Substitutions in a nanobody designed against a Bacteroidota winged helix-turn-helix protein

The target was a winged helix-turn-helix domain-containing protein from Bacteroidota.

Target sequence: MREFIARVRVIFRRNEEKARYSSPQSAQIIIAGLEIDVDKRKVMLRGERIELSPREFELIVLLASNPCRSYSRKQLLSLVWGYDFEGYEHTVNTRINRLRGKIETDVSSPTFILTTWGIGYRFNEEL

Starting nanobody (VHH), numbered sequentially rather than by an antibody scheme: QVQLVESGGGLVQPGGSLRLSCAASGSGFLRYREGWYRQAPGEQRESVASMGLSGNTNYADSVKGRFTISRDNAKNTVALQMNSLKPEDTAVYYCHALVFRIGDLPDYWGQGTQVTVSS

Co-folded model of the target and the binder:
């Protein structure tokens, strides 16, 4: 009886994770009330439309598509700004702060976009 | 699989213009950032122009005001309009795309097209 209950819970967890993260052509990411439709450039948070700047949108798409990966500020400059950007690494901090201001309930205690101290930024893989 | 094929290179006099085009083929991909690199003999490949997912552009300082990147979603192409060409623009030009994929961000390169600016 107890073994049967444990096996059922494992199956549900695995299927739910695959359904949320495997849609490369119809790029829609849905995590903890955040919904990103990449094709329509539309972001919803708990039912409300969130307006992001082009850089903020590109940041959230990149981070949320690989939540286990931390990105350095230099990597984010290259991937989001396209390499030869004259902005400094603090430009990344500024854009992350603006993005956090739009999606985090408390910017001093972020839950979506985390800092990996000594490295850079990541999307929370435990949401 | 993504395949990128460049066209539009050639020989042109200083002050002239060329339009490079890059056709992207394949299915099941979304381009995160795409654009153009160039490499002159004996030099490193350098970014020339790129366009992000949101349509924002970035240009190398040496080409600002002279080159314009554009995208035609109906034709699935990316183009580079090159005006006021200088001998220093002589290089092989490569189309490049970062392809968005959950858990990965692979990149793809075209085979390159020669641009020669000489009197």

All structures and binding effects described here were computed, and none was measured.

The first nanobody mutant, Gly28→His + Leu105→Ile, was disfavored by the calculation relative to the starting design. Gly28 in CDR1 had only grazed target Gln25, while Leu105 in CDR3 had rested against target Leu79. The mutant could not be placed reliably on the target, so the cause was unclear, and the starting design remained the current lead.

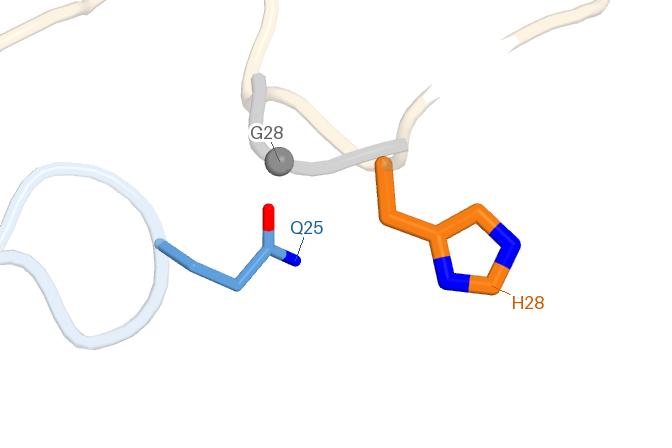
Gly28→His near target Gln25, overlaid on the earlier pose, with the old side chain in gray, the new one in orange and target residues in blue. Only one of the repeated predictions is pictured each time, with dashes for its possible hydrogen bonds; the discussion ignores those that don't recur across predictions.

Asn56→Trp + Leu98→Trp was predicted to be harmful. In CDR2, Trp56 lay against target Arg55 as asparagine had, and in CDR3, Trp98 turned a marginal contact with target Leu79 into a fuller one. However, binder Leu53 traded its backbone hydrogen bond to target Glu58 for a packing contact, and binder Ser54 no longer packed against target Pro54. The added bulk may have unsettled CDR2, and neither substitution was kept.

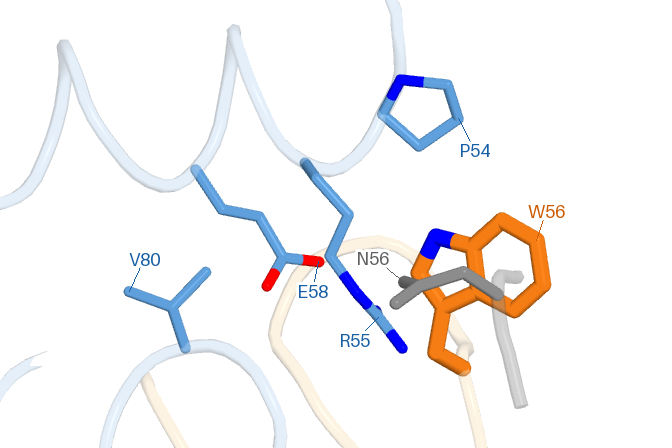
Asn56→Trp with target Pro54, Arg55, Glu58 and Val80.

Gly103→Ile, in CDR3, was also disfavored and was set aside. Glycine had formed a main-chain hydrogen bond with the backbone of target Ser65, whereas isoleucine leaned on target Pro67. Despite some new packing elsewhere, binder Ile102 parted from target Ser65 and binder Leu105 from target Leu79. A β-branched residue probably could not adopt the loop shape that glycine allowed.

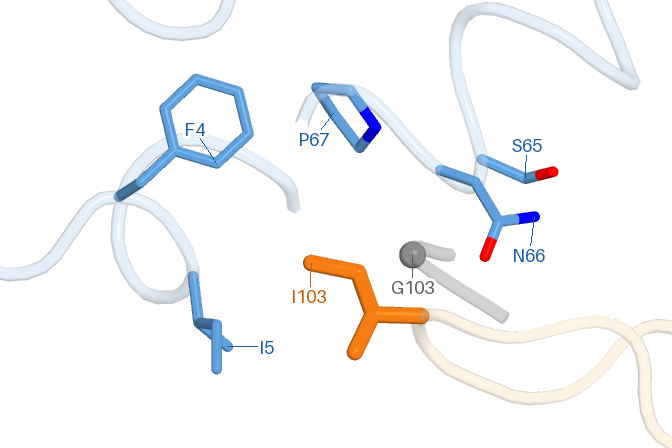
Gly103→Ile near target Ser65, Asn66 and Pro67, with the earlier binder overlaid on the new pose.

For Gly52→His + Asn56→Tyr, the calculation predicted considerable harm. In the current lead, Gly52 had lightly brushed target Glu58 and Asn56 had contacted target Arg55. The mutant gave no dependable binding geometry and was discarded. Two rings in this part of CDR2 may have crowded the target helix, although their effects could not be separated.

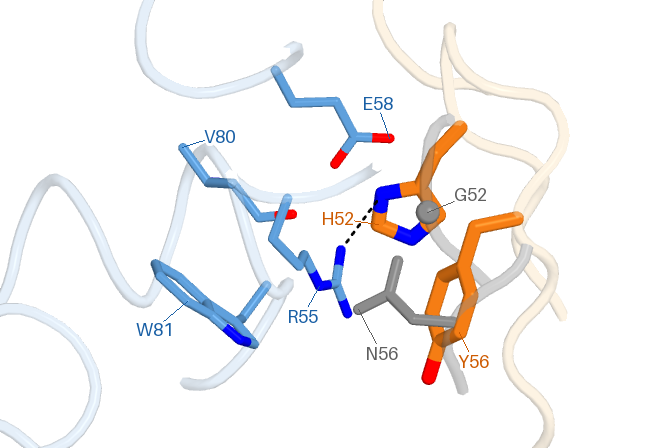
Gly52→His + Asn56→Tyr with target Arg55, Glu58, Val80 and Trp81.

Ser54→Asn was predicted to be harmful and was not retained. This CDR2 serine had fitted against target Pro54 and Glu58, hydrogen-bonding to target Arg41, to the Pro54 backbone and, through its own backbone, to Glu58. The mutant's placement was uncertain, but the longer amide was plausibly too large for such a closely surrounded site.

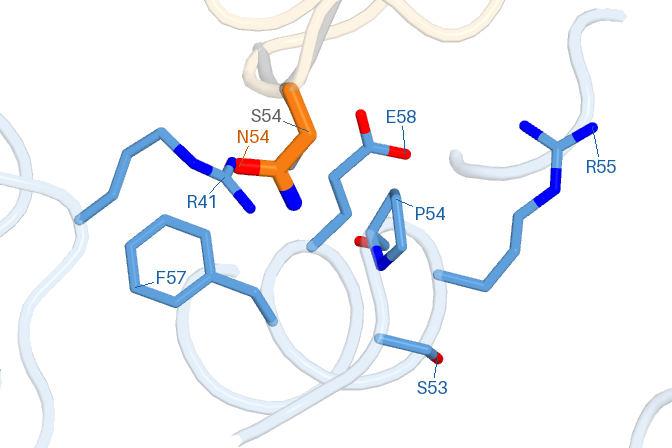
Ser54→Asn overlaid on the earlier pose, with target Arg41, Pro54, Phe57 and Glu58.

Asn56→Ser was favored by the calculation and became the current lead. Where asparagine had simply rested on target Arg55, serine hydrogen-bonded to both Arg55 and Glu58 of the target. A short hydroxyl side chain appeared well suited to these charged residues, which lay about a helical turn apart. Other contacts shifted as well: binder Ser47 gained a hydrogen bond to the backbone of target Gly82, while binder Arg33 lost one to that of target Leu79.

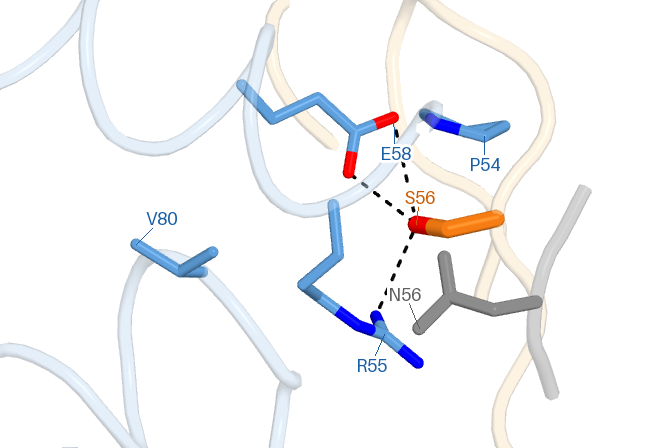
Asn56→Ser with target Pro54, Arg55, Glu58 and Val80.

Phe100→Leu, in CDR3, was predicted to be harmless but offered no advantage. The ring had covered target Val61 and Ser65, whereas leucine reached only Val61. Binder Ile102 picked up the Ser65 contact and binder Leu53 met target Val38, which may have compensated for the smaller hydrophobic side chain. The current lead kept Phe100.

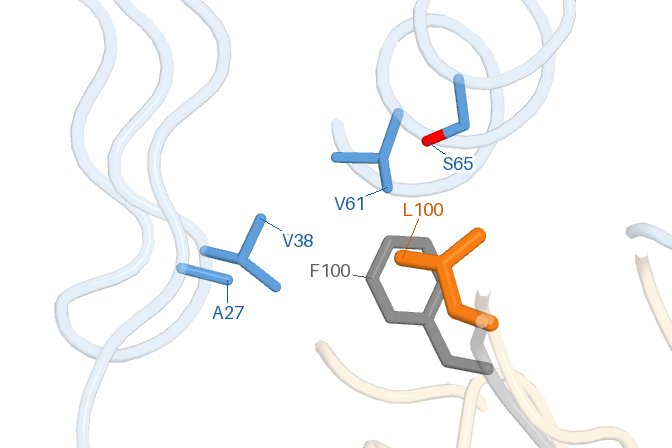
Phe100→Leu with target Ala27, Val38, Val61 and Ser65.

Arg33→His + Gly52→Arg was strongly disfavored and was dropped. Although close to the like charge of target Arg55, Arg33 in CDR1 had formed a salt bridge with target Glu58, hydrogen-bonded to the backbone of target Val80 and lain against Val80 and Trp81. Binder Gly52 had scarcely reached Glu58. No reliable complex emerged for the mutant. A shorter, mostly neutral histidine would be unlikely to preserve the salt bridge, and arginine might have lacked room at position 52, so either substitution could have been responsible.

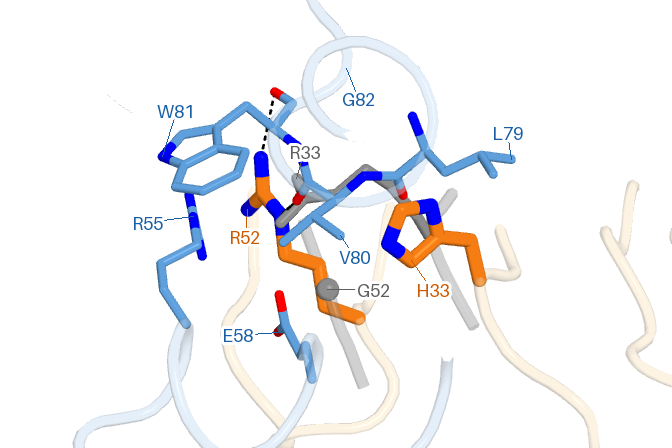
Arg33→His + Gly52→Arg with target Arg55, Glu58, Val80 and Trp81.

The calculation was essentially indifferent to Asn58→Val + Leu98→Tyr. In CDR2, valine stayed against target Tyr83 but gave up the asparagine's hydrogen bonds to target Arg55 and Tyr83 and its contact with target Trp81. In CDR3, Tyr98 met target Leu79 as leucine had. New contacts from binder Tyr32 and Arg33 to Leu79 may have offset the losses. The current lead was unchanged.

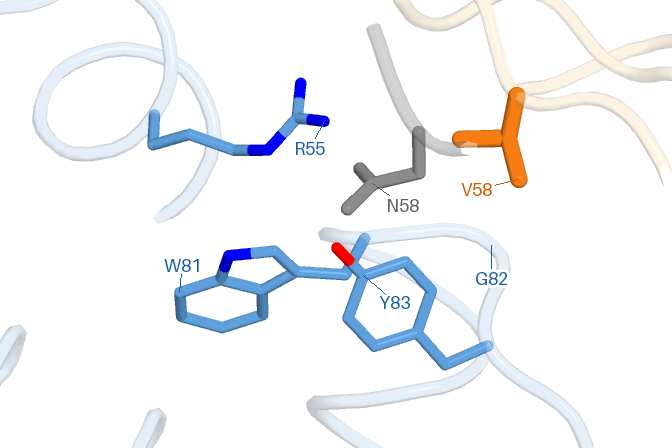
Asn58→Val with target Arg55, Trp81, Gly82 and Tyr83.

Phe29→Arg + Leu30→Ile was predicted to be helpful, and both CDR1 substitutions were carried forward. Position 29 had no persistent contact with the target before or after, and Ile30 sat on target Val38 as leucine had. The gains appeared elsewhere, with binder Tyr32 meeting target Val61 and binder Ile102 meeting target Ser65. An indirect effect on how the loops settled was possible, but the contacts did not reveal which substitution mattered.

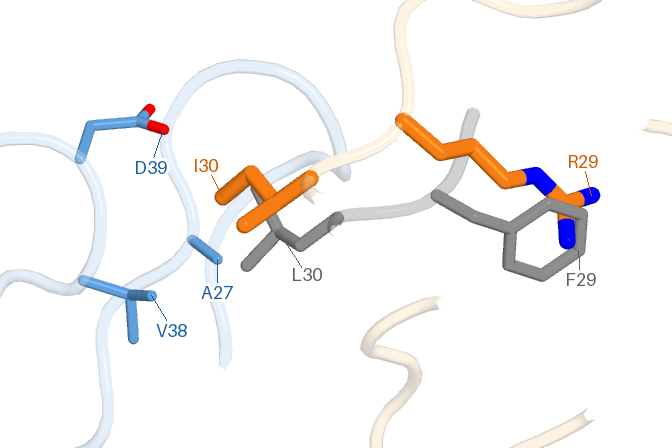
Phe29→Arg + Leu30→Ile with target Ala27, Val38 and Asp39.

Thr57→Ser + Ile102→Glu was heavily disfavored against this new lead and was rejected. The backbone of Thr57 in CDR2 had hydrogen-bonded to target Arg55, which serine only skimmed. Ile102 in CDR3 had nestled against target Phe12, Ile29 and Ser65, whereas glutamate retained just a glancing contact with Phe12. A carboxylate was probably a poor match for that largely nonpolar patch, though the lost hydrogen bond may also have contributed.

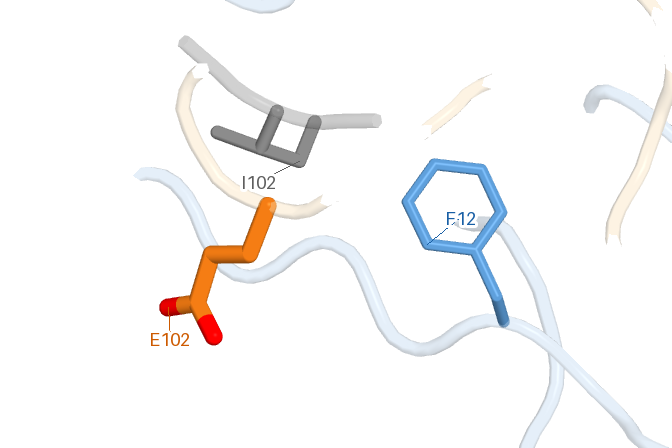
Ile102→Glu near target Phe12, with the earlier binder overlaid on the new pose.

Tyr32→Leu + Ile102→Glu was likewise predicted to be very harmful. Tyr32 in CDR1 had spanned target Glu58, Val61, Leu62 and Val80 and hydrogen-bonded to the Glu58 backbone. Leucine, shorter and without a hydroxyl, kept only Leu62, and binder Glu102 made no lasting contact. The nanobody shifted on the target, and its Gly103 lost the main-chain bond to target Ser65. Ile102→Glu was thus common to two strongly disfavored mutants, which cast suspicion on it without isolating it. The current lead stood.

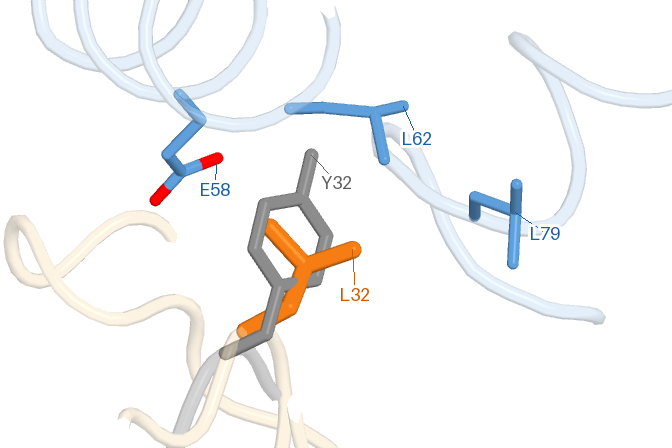
Tyr32→Leu near target Glu58, Leu62 and Leu79, with the earlier binder overlaid on the new pose.

The CDR3 mutant Arg101→Glu + Leu105→Ile was disfavored and was not adopted. Neither residue at position 101 engaged the target consistently. Ile105 contacted target Leu62 instead of Leu79, and binder Ile102 lost its hold on target Ser65. Both mutants containing Ile105 had fared worse, suggesting that leucine's shape suited the site better, although an effect of the charge reversal could not be excluded.

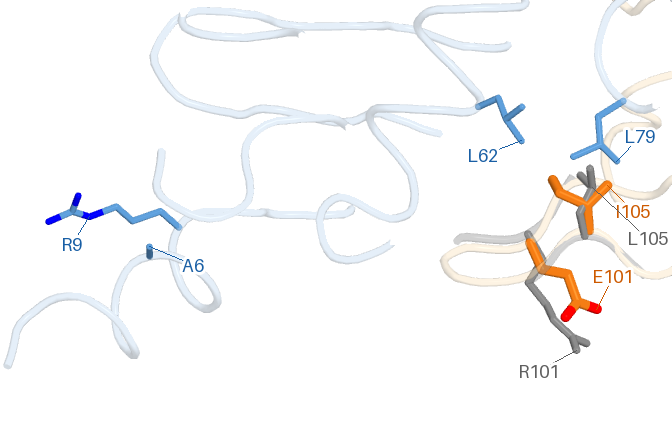
Arg101→Glu + Leu105→Ile with target Ala6, Arg9, Leu62 and Leu79.

With Tyr32→Asp + Ser56→Tyr, the predicted harm was large, and the current lead was retained. The mutant removed both the ring that had covered target Val61, Leu62 and Val80 and the small side chain that had bonded to target Arg55 and Glu58. Its complex could not be modelled with confidence. A charge facing nonpolar residues and crowding at position 56 were both plausible causes.

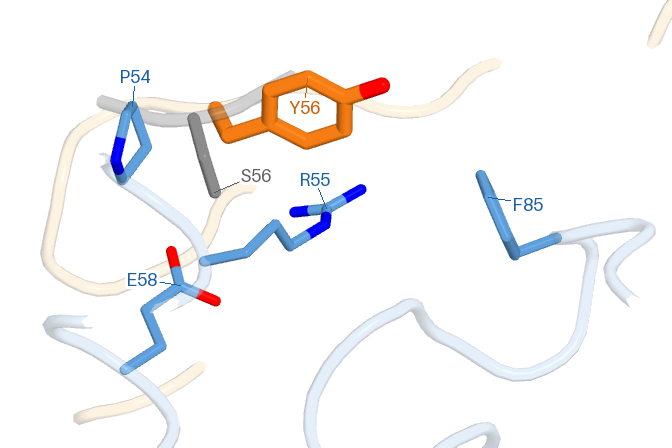
Ser56→Tyr with target Pro54, Arg55, Glu58 and Phe85.

Leu53→Val + Ser54→Gly was favored by the calculation, and both CDR2 substitutions were kept. Val53 preserved the contact with target Phe57 and the backbone hydrogen bond to target Arg41, but not the one to target Glu58. Gly54 gave up serine's packing against target Pro54 and Glu58 while keeping its backbone bond to Glu58, and binder Gly55 gained such a bond too. Binder Arg71 also no longer lay close to the like charge of target Arg41. Together, the smaller residues may have let the loop backbone wrap more comfortably around the glutamate.

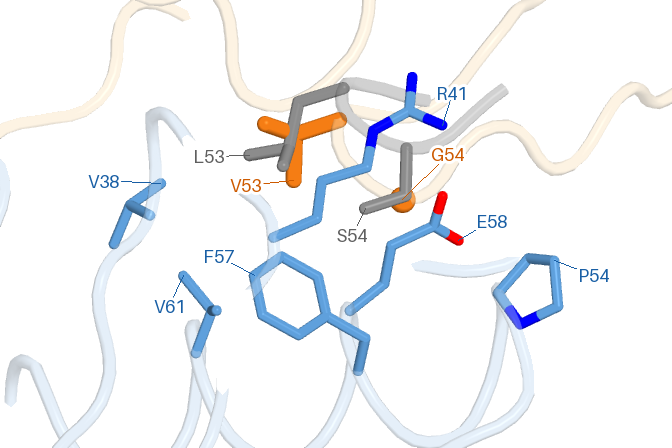
Leu53→Val + Ser54→Gly with target Arg41, Pro54, Phe57 and Glu58.

The best design overall carried Phe29→Arg + Leu30→Ile + Leu53→Val + Ser54→Gly + Asn56→Ser. The calculation favored it strongly over the starting nanobody, and its interface was predicted with confidence.

Final sequence: QVQLVESGGGLVQPGGSLRLSCAASGSGRIRYREGWYRQAPGEQRESVASMGVGGSTNYADSVKGRFTISRDNAKNTVALQMNSLKPEDTAVYYCHALVFRIGDLPDYWGQGTQVTVSS

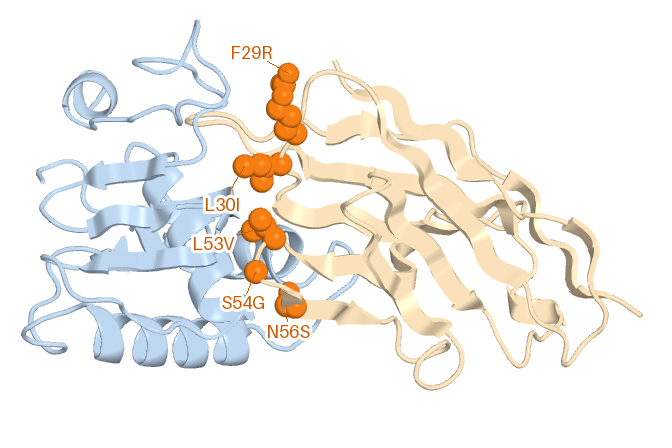
The final complex, with the target in pale blue, the binder in pale orange and side chains that differ from the start as orange spheres.

Taken together, the predictions favored a compact CDR2 that supplied hydrogen bonds to target Arg55 and Glu58. In the final model, Glu58 was held by the backbones of binder Gly54, Gly55 and Ser56, by the Ser56 side chain and by a salt bridge from binder Arg33. Binder Ser56, Thr57 and Asn58 bonded to Arg55, although Asn58 appeared replaceable. Serine at position 56 was the only gain traced to a single substitution.

Around this polar center, the predictions favored aromatic or aliphatic binder residues: Tyr32 on target Val61 and Leu62, Ile30 on target Val38, Val53 on target Phe57, phenylalanine or leucine at position 100 on target Val61, Ile102 on target Val10, Pro24 and Ile29, and Leu105 on target Leu79. Glycine was preferred at binder position 103, where the main chain bonded to target Ser65. The calculation argued directly against asparagine at binder position 54 and isoleucine at 103. On the weaker evidence of paired substitutions, it also argued against bulky residues at 52 or 56, a carboxylate at 102, isoleucine at 105 and the loss of Tyr32 or Arg33.